# Studying a minibinder for a Fur family regulator

The target is a Fur family transcriptional regulator from Chlorobiales.

Target sequence: MKDALEKIGQRYSRQREEILKLVLSTDSHPTADWIYEHAREIIPNISLGTVYRNLNLLVDERKINRLVMDDGVVRYDGNLREHHHFICTKTGKIIDIEQPLAENILEEFRKKTGLNASSYKIEFYGSSEQPTQ

Starting binder sequence: SKELEKLIKKYLLELFEENKDKLFSPDDKDIKFTDKDLESMAEYLAHKVEMRIKEEDGLDAKGKREFAKKEAKKIIEKYLEEQAKNQ

Folding the sequences together gives this model.
């Protein structure tokens, strides 16, 4: 396998790799502030601007997702598999909901609208994180 | 509240421009900072400022604007101090 991507140079750096590792290390959907504080433990002289630059690059390269919450808070999600979210309206916590919720949603969409969709995302909102019994 | 957030963001962008060489150290040779990077920083920091305003009771619209500018300056000065320590 060739190291062509490493020779491009602009796509890979130690700082960007460490920031990516931080986002991937947690399912808490961290904020940029959390990422900055933890990145400084590894790279003490990292600047705030560098953290944001690398987060934007990682989003543009589709290595992480950027989530914009209803209150304007930006969070990052390292889970690139198609999944859905439950958002607790009281706490702001995000719970990943693994696919599939229903195996035939795309087929039902096509039947009702005549449109061929290749994917979908669902966001659920509720006031309790606790499963009911 | 969106009007206040836009005002805070505009002020933060002015502060970034005034302090550009200090906030964005050239030590990051592989990284060039863009308007998108500045906008992302301003959005996040404006949210932090707005949250601190919510903790203050009794401010009218003018008081919120003055408090917001003061808090934005404090946040920027904190990062400038942190960058100076790493030199």
């Amino acid at each position: 396998m060739k190291d062509a991507l490493e020779k491009i140079g602009q796509r890979y750096s130690r700082q960007r790799e460490e920031i990516l590792k931080l986002v991937l290390s947690t399912d808490s959907h961290p904020t940029a502030d959390w990422i900055y504080e933890h990145a400084r433990e590894i790279i003490p002289n990292i600047s705030l601007g560098t953290v944001y630059r690398n987060l934007n690059l990682l989003v543009d390269e589709r290595k992480i997702n950027r989530l914009v919450m209803d209150d304007g808070v930006v969070r990052y999600d390292g889970n690139l598999r198609e999944h859905h979210h439950f958002i607790c309206t009281k706490t702001g916590k995000i719970i990943d909901i693994e696919q599939p919720l229903a195996e035939n949603i795309l087929e039902e969409f096509r039947k009702k609208t005549g449109l061929n969709a290749s994917s979908y995302k669902i966001e659920f909102y509720g006031s309790s994180e606790q499963p009911t019994q | 509240s969106k009007e206040l957030e836009k005002l805070i963001k505009k002020y933060l962008l002015e502060l970034f421009e005034e302090n550009k060489d200090k906030l964005f150290s050239p030590d990051d040779k592989d990284i060039k900072f863009t308007d998108k990077d500045l906008e992302s920083m301003a959005e996040y920091l404006a949210h932090k400022v707005e949250m601190r305003i919510k903790e203050e009771d009794g401010l009218d619209a003018k008081g919120k604007r003055e408090f917001a500018k003061k808090e934005a300056k404090k946040i920027i000065e904190k990062y400038l101090e942190e960058q100076a320590k790493n030199q």

All structures and binding outcomes here are computed predictions, not experimental measurements.

## E to Y at position 50, M to E at position 51, Q to E at position 83

Q: Binder Q83, in helix 3, touches target S47, while binder E50 and M51, in helix 2, make no steady contact. Do these replacements leave predicted binding unchanged?

A: No, it goes down, and the starting design stays. The candidate cannot be placed reliably on the target, so contacts offer no explanation.

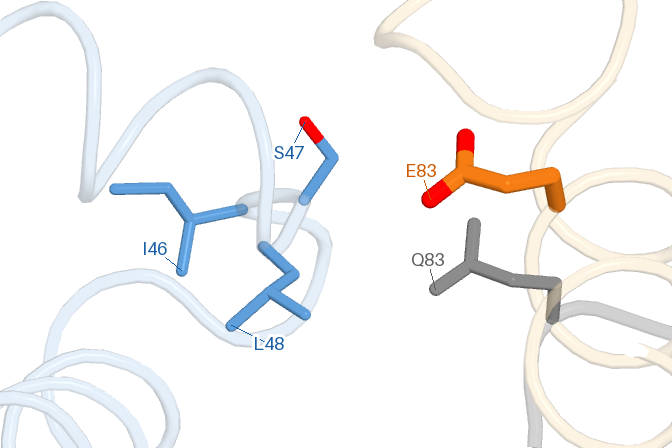
Q to E at position 83 (old side chain gray, new orange), with target I46, S47 and L48 in blue. Dashes in these pictures mark polar contacts in a single prediction; a bond that most other predictions lack is treated as absent in the text.

## F to P at position 33, I to L at position 76

Q: Binder loop residue F33 rests against target G49, T50 and R53; binder I76, in helix 3, has no lasting contact. What is the expected outcome?

A: Probably much improved binding, and both replacements carry forward. Neither new residue steadily touches the target, but the binder shifts. Its K22 gains a salt bridge to target D33, contact with Y36 and a backbone hydrogen bond with L48. These gains may outweigh contacts lost by binder F24, M41 and Y44, though neither replacement can be credited alone.

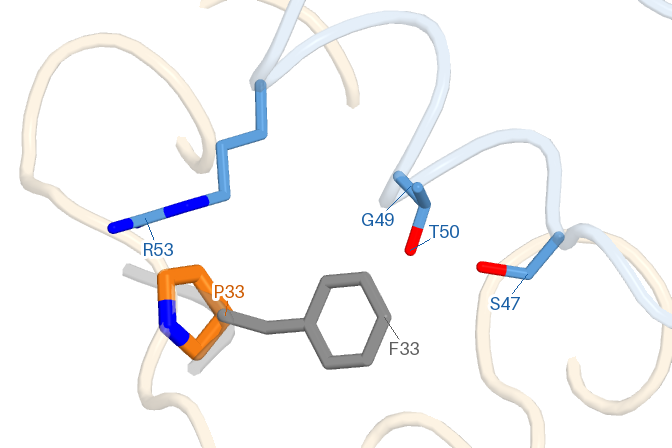
F to P at position 33, with target G49, T50 and R53.

## L to A at position 23, D to Y at position 37

Q: Binder L23, in helix 1, touches target L48 and bonds backbone to backbone with G49. Binder D37, in helix 2, salt-bridges target R53 and hydrogen-bonds to N56. Would modelled binding be better or worse?

A: Far worse than the best design so far, with no dependable placement. Losing both nonpolar bulk and a charge pair may be responsible.

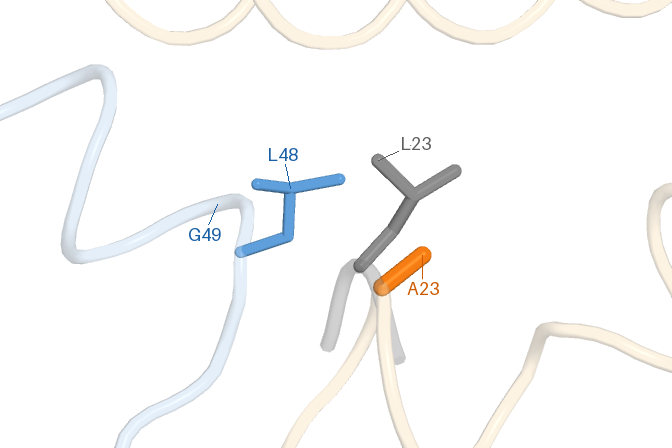
L to A at position 23, with target L48 and G49.

## F to G at position 24, Y to H at position 44, G to E at position 63

Q: In the binder's loops, G63 has no steady contact and F24 grazes target S47. Binder Y44, in helix 2, lies against target L48 and Y52. True or false: this candidate should outperform the best design so far.

A: False, it is predicted to underperform badly, and its position is uncertain. The smaller, more polar histidine may cover that hydrophobic patch poorly.

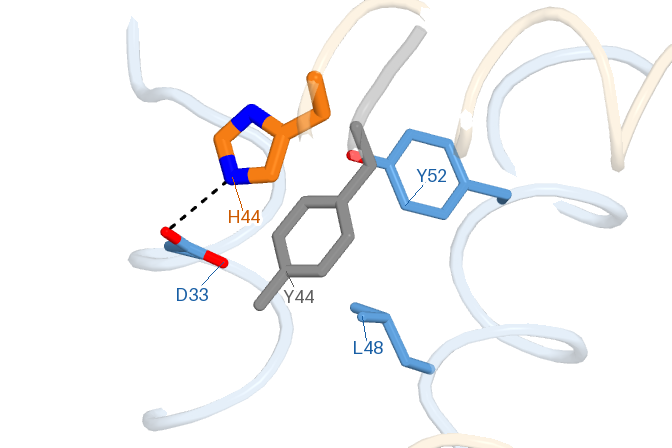
Y to H at position 44, with target D33, L48 and Y52.

## D to V at position 28, I to V at position 31, R to K at position 65

Q: Binder loop residue D28 hydrogen-bonds to target S47 and T50, and binder I31 touches target I8, Y12 and R53. Binder R65, in helix 3, bonds to target D71's backbone. Would you expect a stronger or weaker binder?

A: Much weaker, by prediction. No clear binding arrangement emerges; valine's small side chain, unable to hydrogen-bond, may loosen the loop's hold.

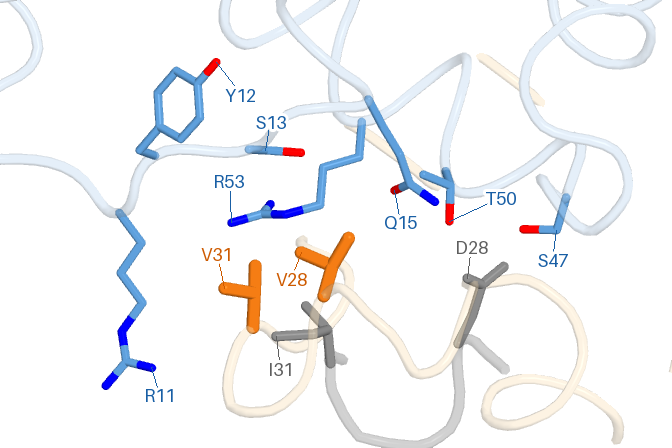
D to V at position 28 and I to V at position 31, with target Y12, S47, T50 and R53.

## K to V at position 22, S to A at position 40, R to W at position 65

Q: Binder K22, in helix 1, pairs with target D33. Binder S40, in helix 2, and R65 hydrogen-bond to target N56 and D71, respectively. Is computed binding unchanged?

A: No, it falls sharply. Binder V22 keeps the backbone bond to target L48, binder A40 still touches target Y52, and binder W65 meets target G72. The side-chain polar links vanish, which probably matters.

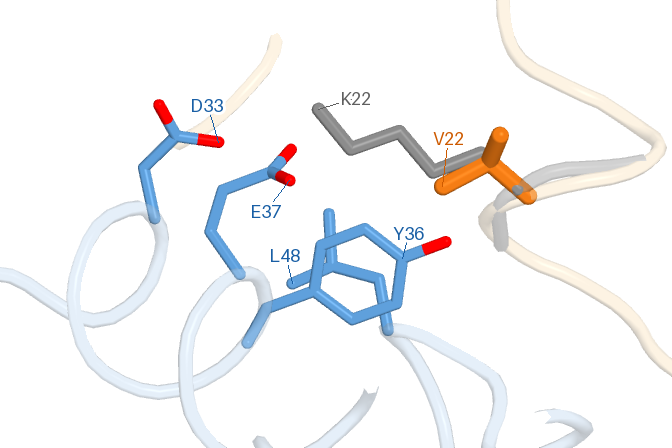
K to V at position 22, with target D33, Y36 and L48.

## K to F at position 22, R to Q at position 65

Q: Binder K22 and R65 bring positive charges to target D33 and D71, respectively. What outcome is expected?

A: Probably greatly diminished binding. The modelled complex is unreliable, but neutral side chains plausibly suit these acidic sites less well.

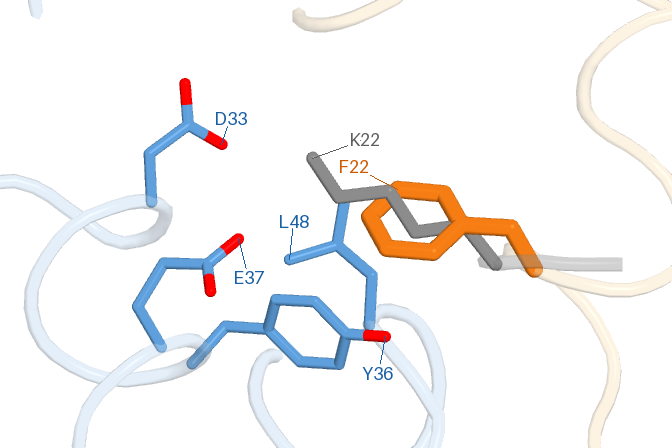
K to F at position 22, with target D33, Y36 and L48.

## K to A at position 22, D to A at position 28

Q: Binder K22 reaches target D33, Y36 and L48, while binder D28 bonds to target S47 and T50. Would two alanines bind better or worse?

A: Far worse, the prediction suggests, with no settled placement. Methyl groups presumably cannot replace those polar interactions.

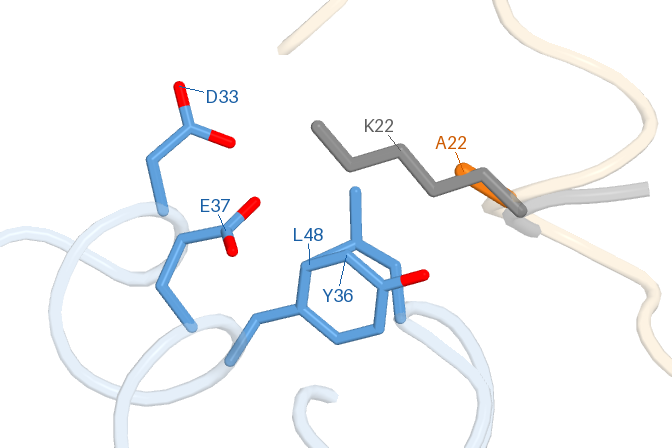
K to A at position 22, with target D33, Y36 and L48.

## F to L at position 24, K to E at position 32, M to V at position 41

Q: Binder F24 skims target S47, the loop backbone at binder K32 bonds to target R53, and binder M41, in helix 2, touches target Y52. True or false: this candidate should beat the best design so far.

A: False, its predicted binding is far poorer. All three new residues make only marginal contact, and binder D37 loses its bond to target N56, suggesting a looser fit.

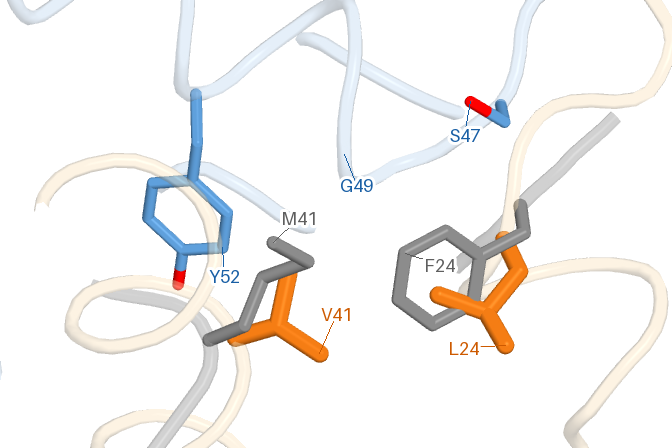
F to L at position 24 and M to V at position 41, with target S47, G49 and Y52.

## D to Y at position 27, M to V at position 41

Q: The loop backbone at binder D27 bonds to target R11, and binder M41 meets target Y52. Is the expected binding stronger or weaker?

A: Much weaker. Binder Y27 touches target N45 instead, binder V41 retains target Y52, and binder D30 loses target I8. The loop may be less well anchored, though valine could also contribute.

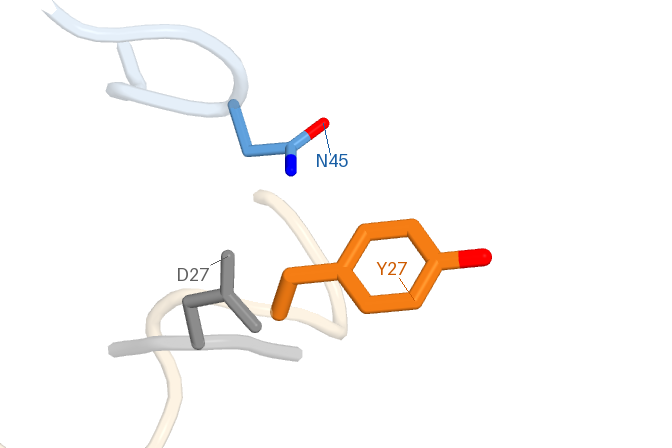
D to Y at position 27, with target N45.

## P to W at position 33, E to R at position 43

Q: Binder P33 has no steady partner, while binder E43, in helix 2, salt-bridges target R66. Does predicted binding stay the same?

A: No, it drops steeply, and the binder's placement is unresolved. Facing arginines probably repel, and bulky tryptophan may crowd the loop.

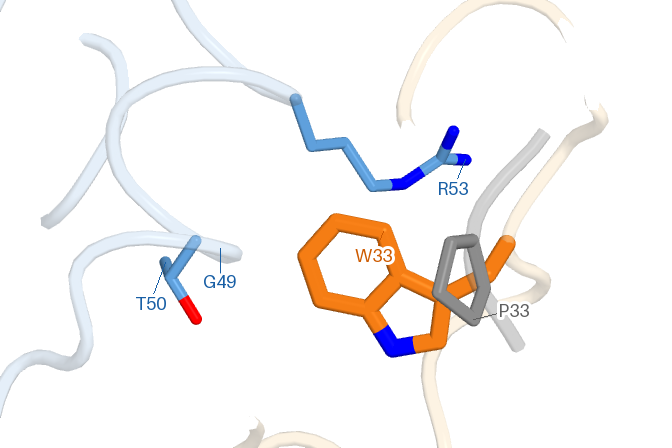
P to W at position 33, with target G49, T50 and R53.

## D to A at position 28, S to A at position 40

Q: Binder D28 hydrogen-bonds to target S47 and T50, and binder S40 to target N56. What is the expected effect?

A: Probably much diminished binding. Binder A28 only brushes target Y12 and T50, while binder A40 keeps target Y52 but loses N56. Missing hydrogen bonds are a likely cause, though neither site is tested alone.

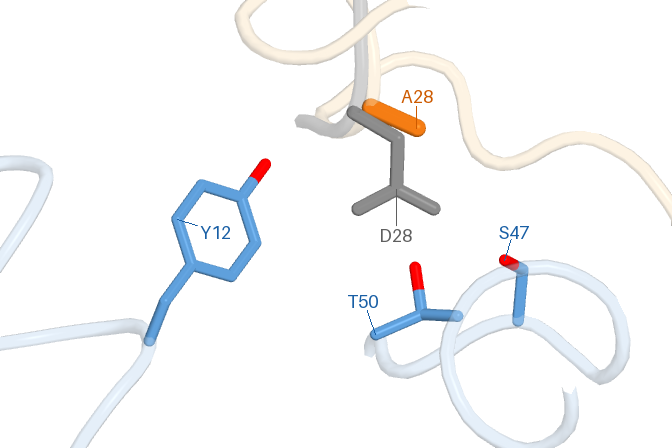
D to A at position 28, with target Y12, S47 and T50.

## D to T at position 37, R to K at position 65

Q: Binder D37 engages target R53 and N56, and binder R65 bonds to target D71's backbone. Would computed binding be better or worse?

A: Far worse, without a trustworthy complex. Threonine may fit aspartate's site poorly, and lysine keeps arginine's charge but lacks its broad hydrogen-bonding group.

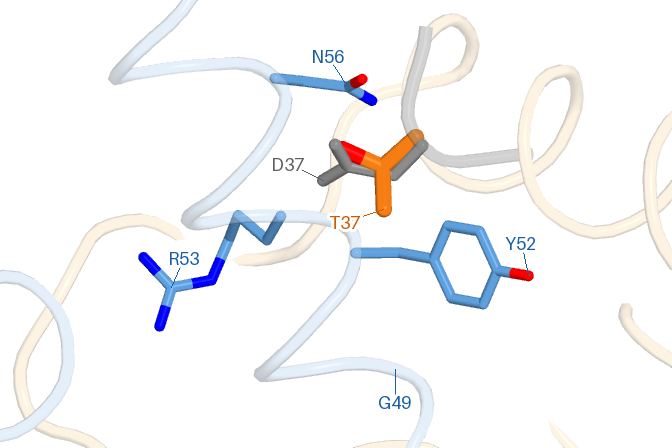
D to T at position 37, with target Y52, R53 and N56.

## S to N at position 25, P to F at position 33, E to I at position 81

Q: Binder loop residue S25 bonds to target N45's backbone; binder P33 and helix 3 residue E81 lack steady contacts. True or false: this candidate should outperform the best design so far.

A: True, it is predicted to bind better, and all three replacements carry forward. Binder N25 keeps the bond, and the restored F33 touches target G49. The backbones of binder L23 and I31 gain bonds to target S47 and Y12, respectively, while binder D27 and D28 lose theirs to target R11 and S47. The loop may sit more snugly, but no single replacement earns the credit.

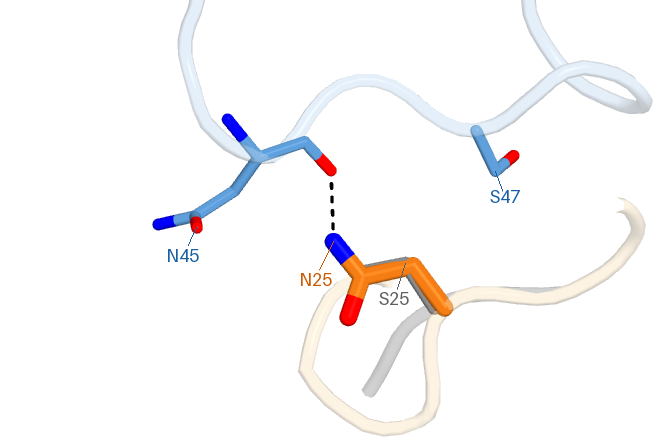
S to N at position 25, with target N45 and S47.

## N to Y at position 25, D to N at position 37

Q: Binder N25 bonds to target N45's backbone, and binder D37 touches target R53 and bonds to N56. Would you predict a stronger or weaker binder?

A: Much weaker than the new best design so far. Binder Y25 bonds to target N45, and binder N37 keeps both partners, so contacts explain little. Losing negative charge beside target R53 may contribute.

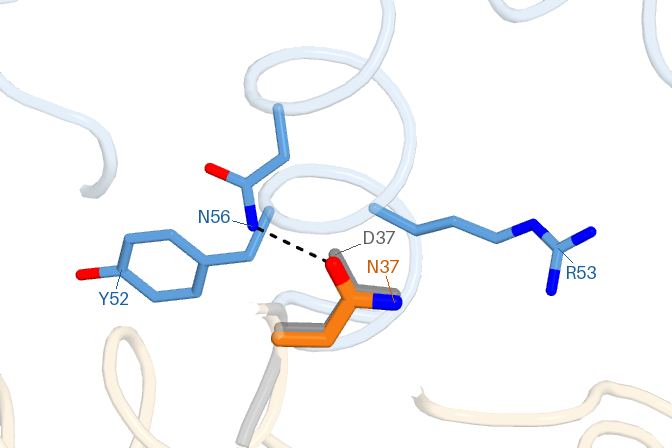
D to N at position 37, with target Y52, R53 and N56.

## D to N at position 30, Y to H at position 44

Q: Binder loop residue D30 touches target I8, and binder Y44 covers target L48 and Y52. Is modelled binding unaffected?

A: No, it declines greatly. Binder N30 hardly reaches target I8, and binder H44 trades target L48 for D33 while hydrogen-bonding to Y52. The binder shifts, and its K22 loses its salt bridge and backbone bond, apparently outweighing new contacts elsewhere.

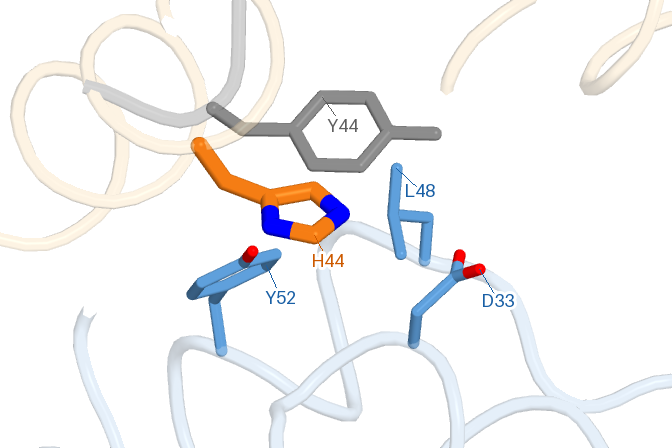
Y to H at position 44, with target D33, L48 and Y52.

## D to Y at position 28, E to Y at position 43

Q: Binder D28 now only grazes target Y12 and T50, while binder E43 pairs with target R66. What binding outcome is expected?

A: Probably severely reduced binding, with no convincing placement. Tyrosine cannot supply the salt bridge, and its bulk may disturb the loop.

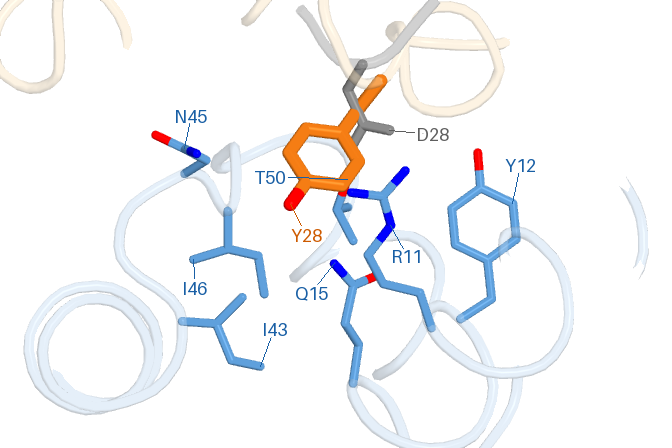
D to Y at position 28, with target R11, Y12 and T50.

## L to I at position 23, D to N at position 28, Y to I at position 44

Q: Binder L23's backbone bonds to target S47 and G49, binder D28 skims target Y12 and T50, and binder Y44 meets target L48 and Y52. Would this candidate bind better or worse?

A: Far worse, as modelled, and its placement is doubtful. Isoleucine branches close to the backbone and may fit poorly around target L48.

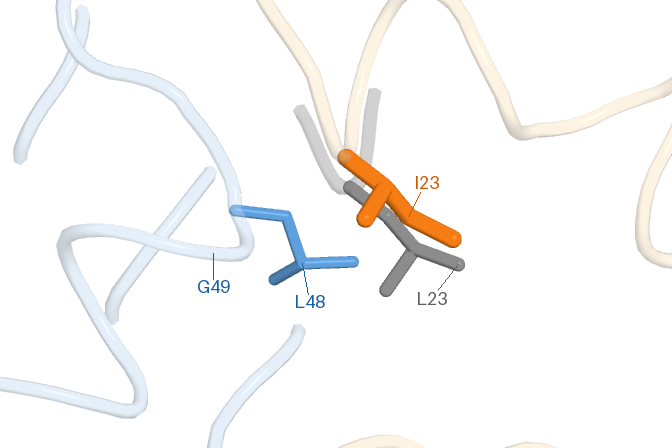
L to I at position 23, with target L48 and G49.

## K to D at position 32, F to L at position 33, Y to V at position 44

Q: Binder K32 brushes target R53, binder F33 touches target G49, and binder Y44 spans target L48 and Y52. True or false: this candidate should surpass the best design so far.

A: False, it is predicted to fall far short. Binder D32's backbone bonds to target R53 and binder L33 retains target G49, but binder V44 reaches only target Y52. Lost aromatic coverage may contribute, alongside contacts lost by binder L23 and I31.

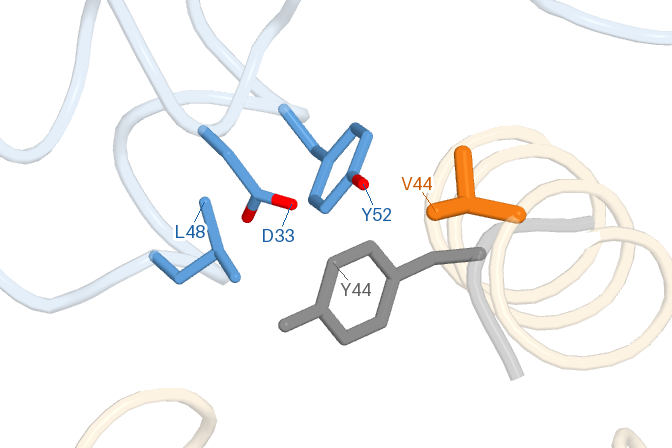
Y to V at position 44, with target D33, L48 and Y52.

## The overall best design and what the target wants

The best design is predicted to bind far better than the start. It carries S to N at position 25, I to L at position 76 and E to I at position 81, with position 33 back to F.

Final binder sequence: SKELEKLIKKYLLELFEENKDKLFNPDDKDIKFTDKDLESMAEYLAHKVEMRIKEEDGLDAKGKREFAKKEAKKILEKYLIEQAKNQ

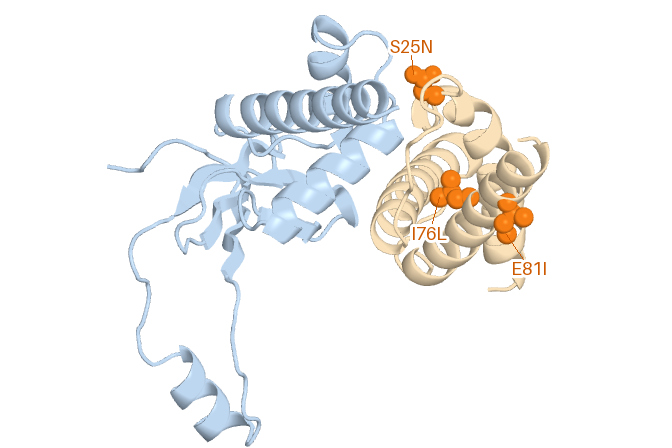
The final complex, with the target pale blue, the binder pale orange and side chains that differ from the start as orange spheres.

Because replacements always come in groups, preferences at single positions are inferences. The predictions favor a hydrophobic center, with binder L23, F33, M41 and a large aromatic Y44 covering target L48, G49 and Y52.

Around it, they favor complementary charges: binder K22 for target D33, binder D37 near target R53, and binder E43 for target R66. Hydrogen-bonding side chains also appear useful, with binder S40 reaching target N56, binder N25 the backbone of target N45, and binder R65 the backbones of target D70 and D71. Binder K36 and H47 contact target D60 and V73, respectively, but are never varied.

The predictions also favor keeping D28 and I31 in the binder's loop. They argue against neutralizing or reversing the interface charges, trimming polar side chains to alanine, and shrinking the residues that cover the target's hydrophobic patch.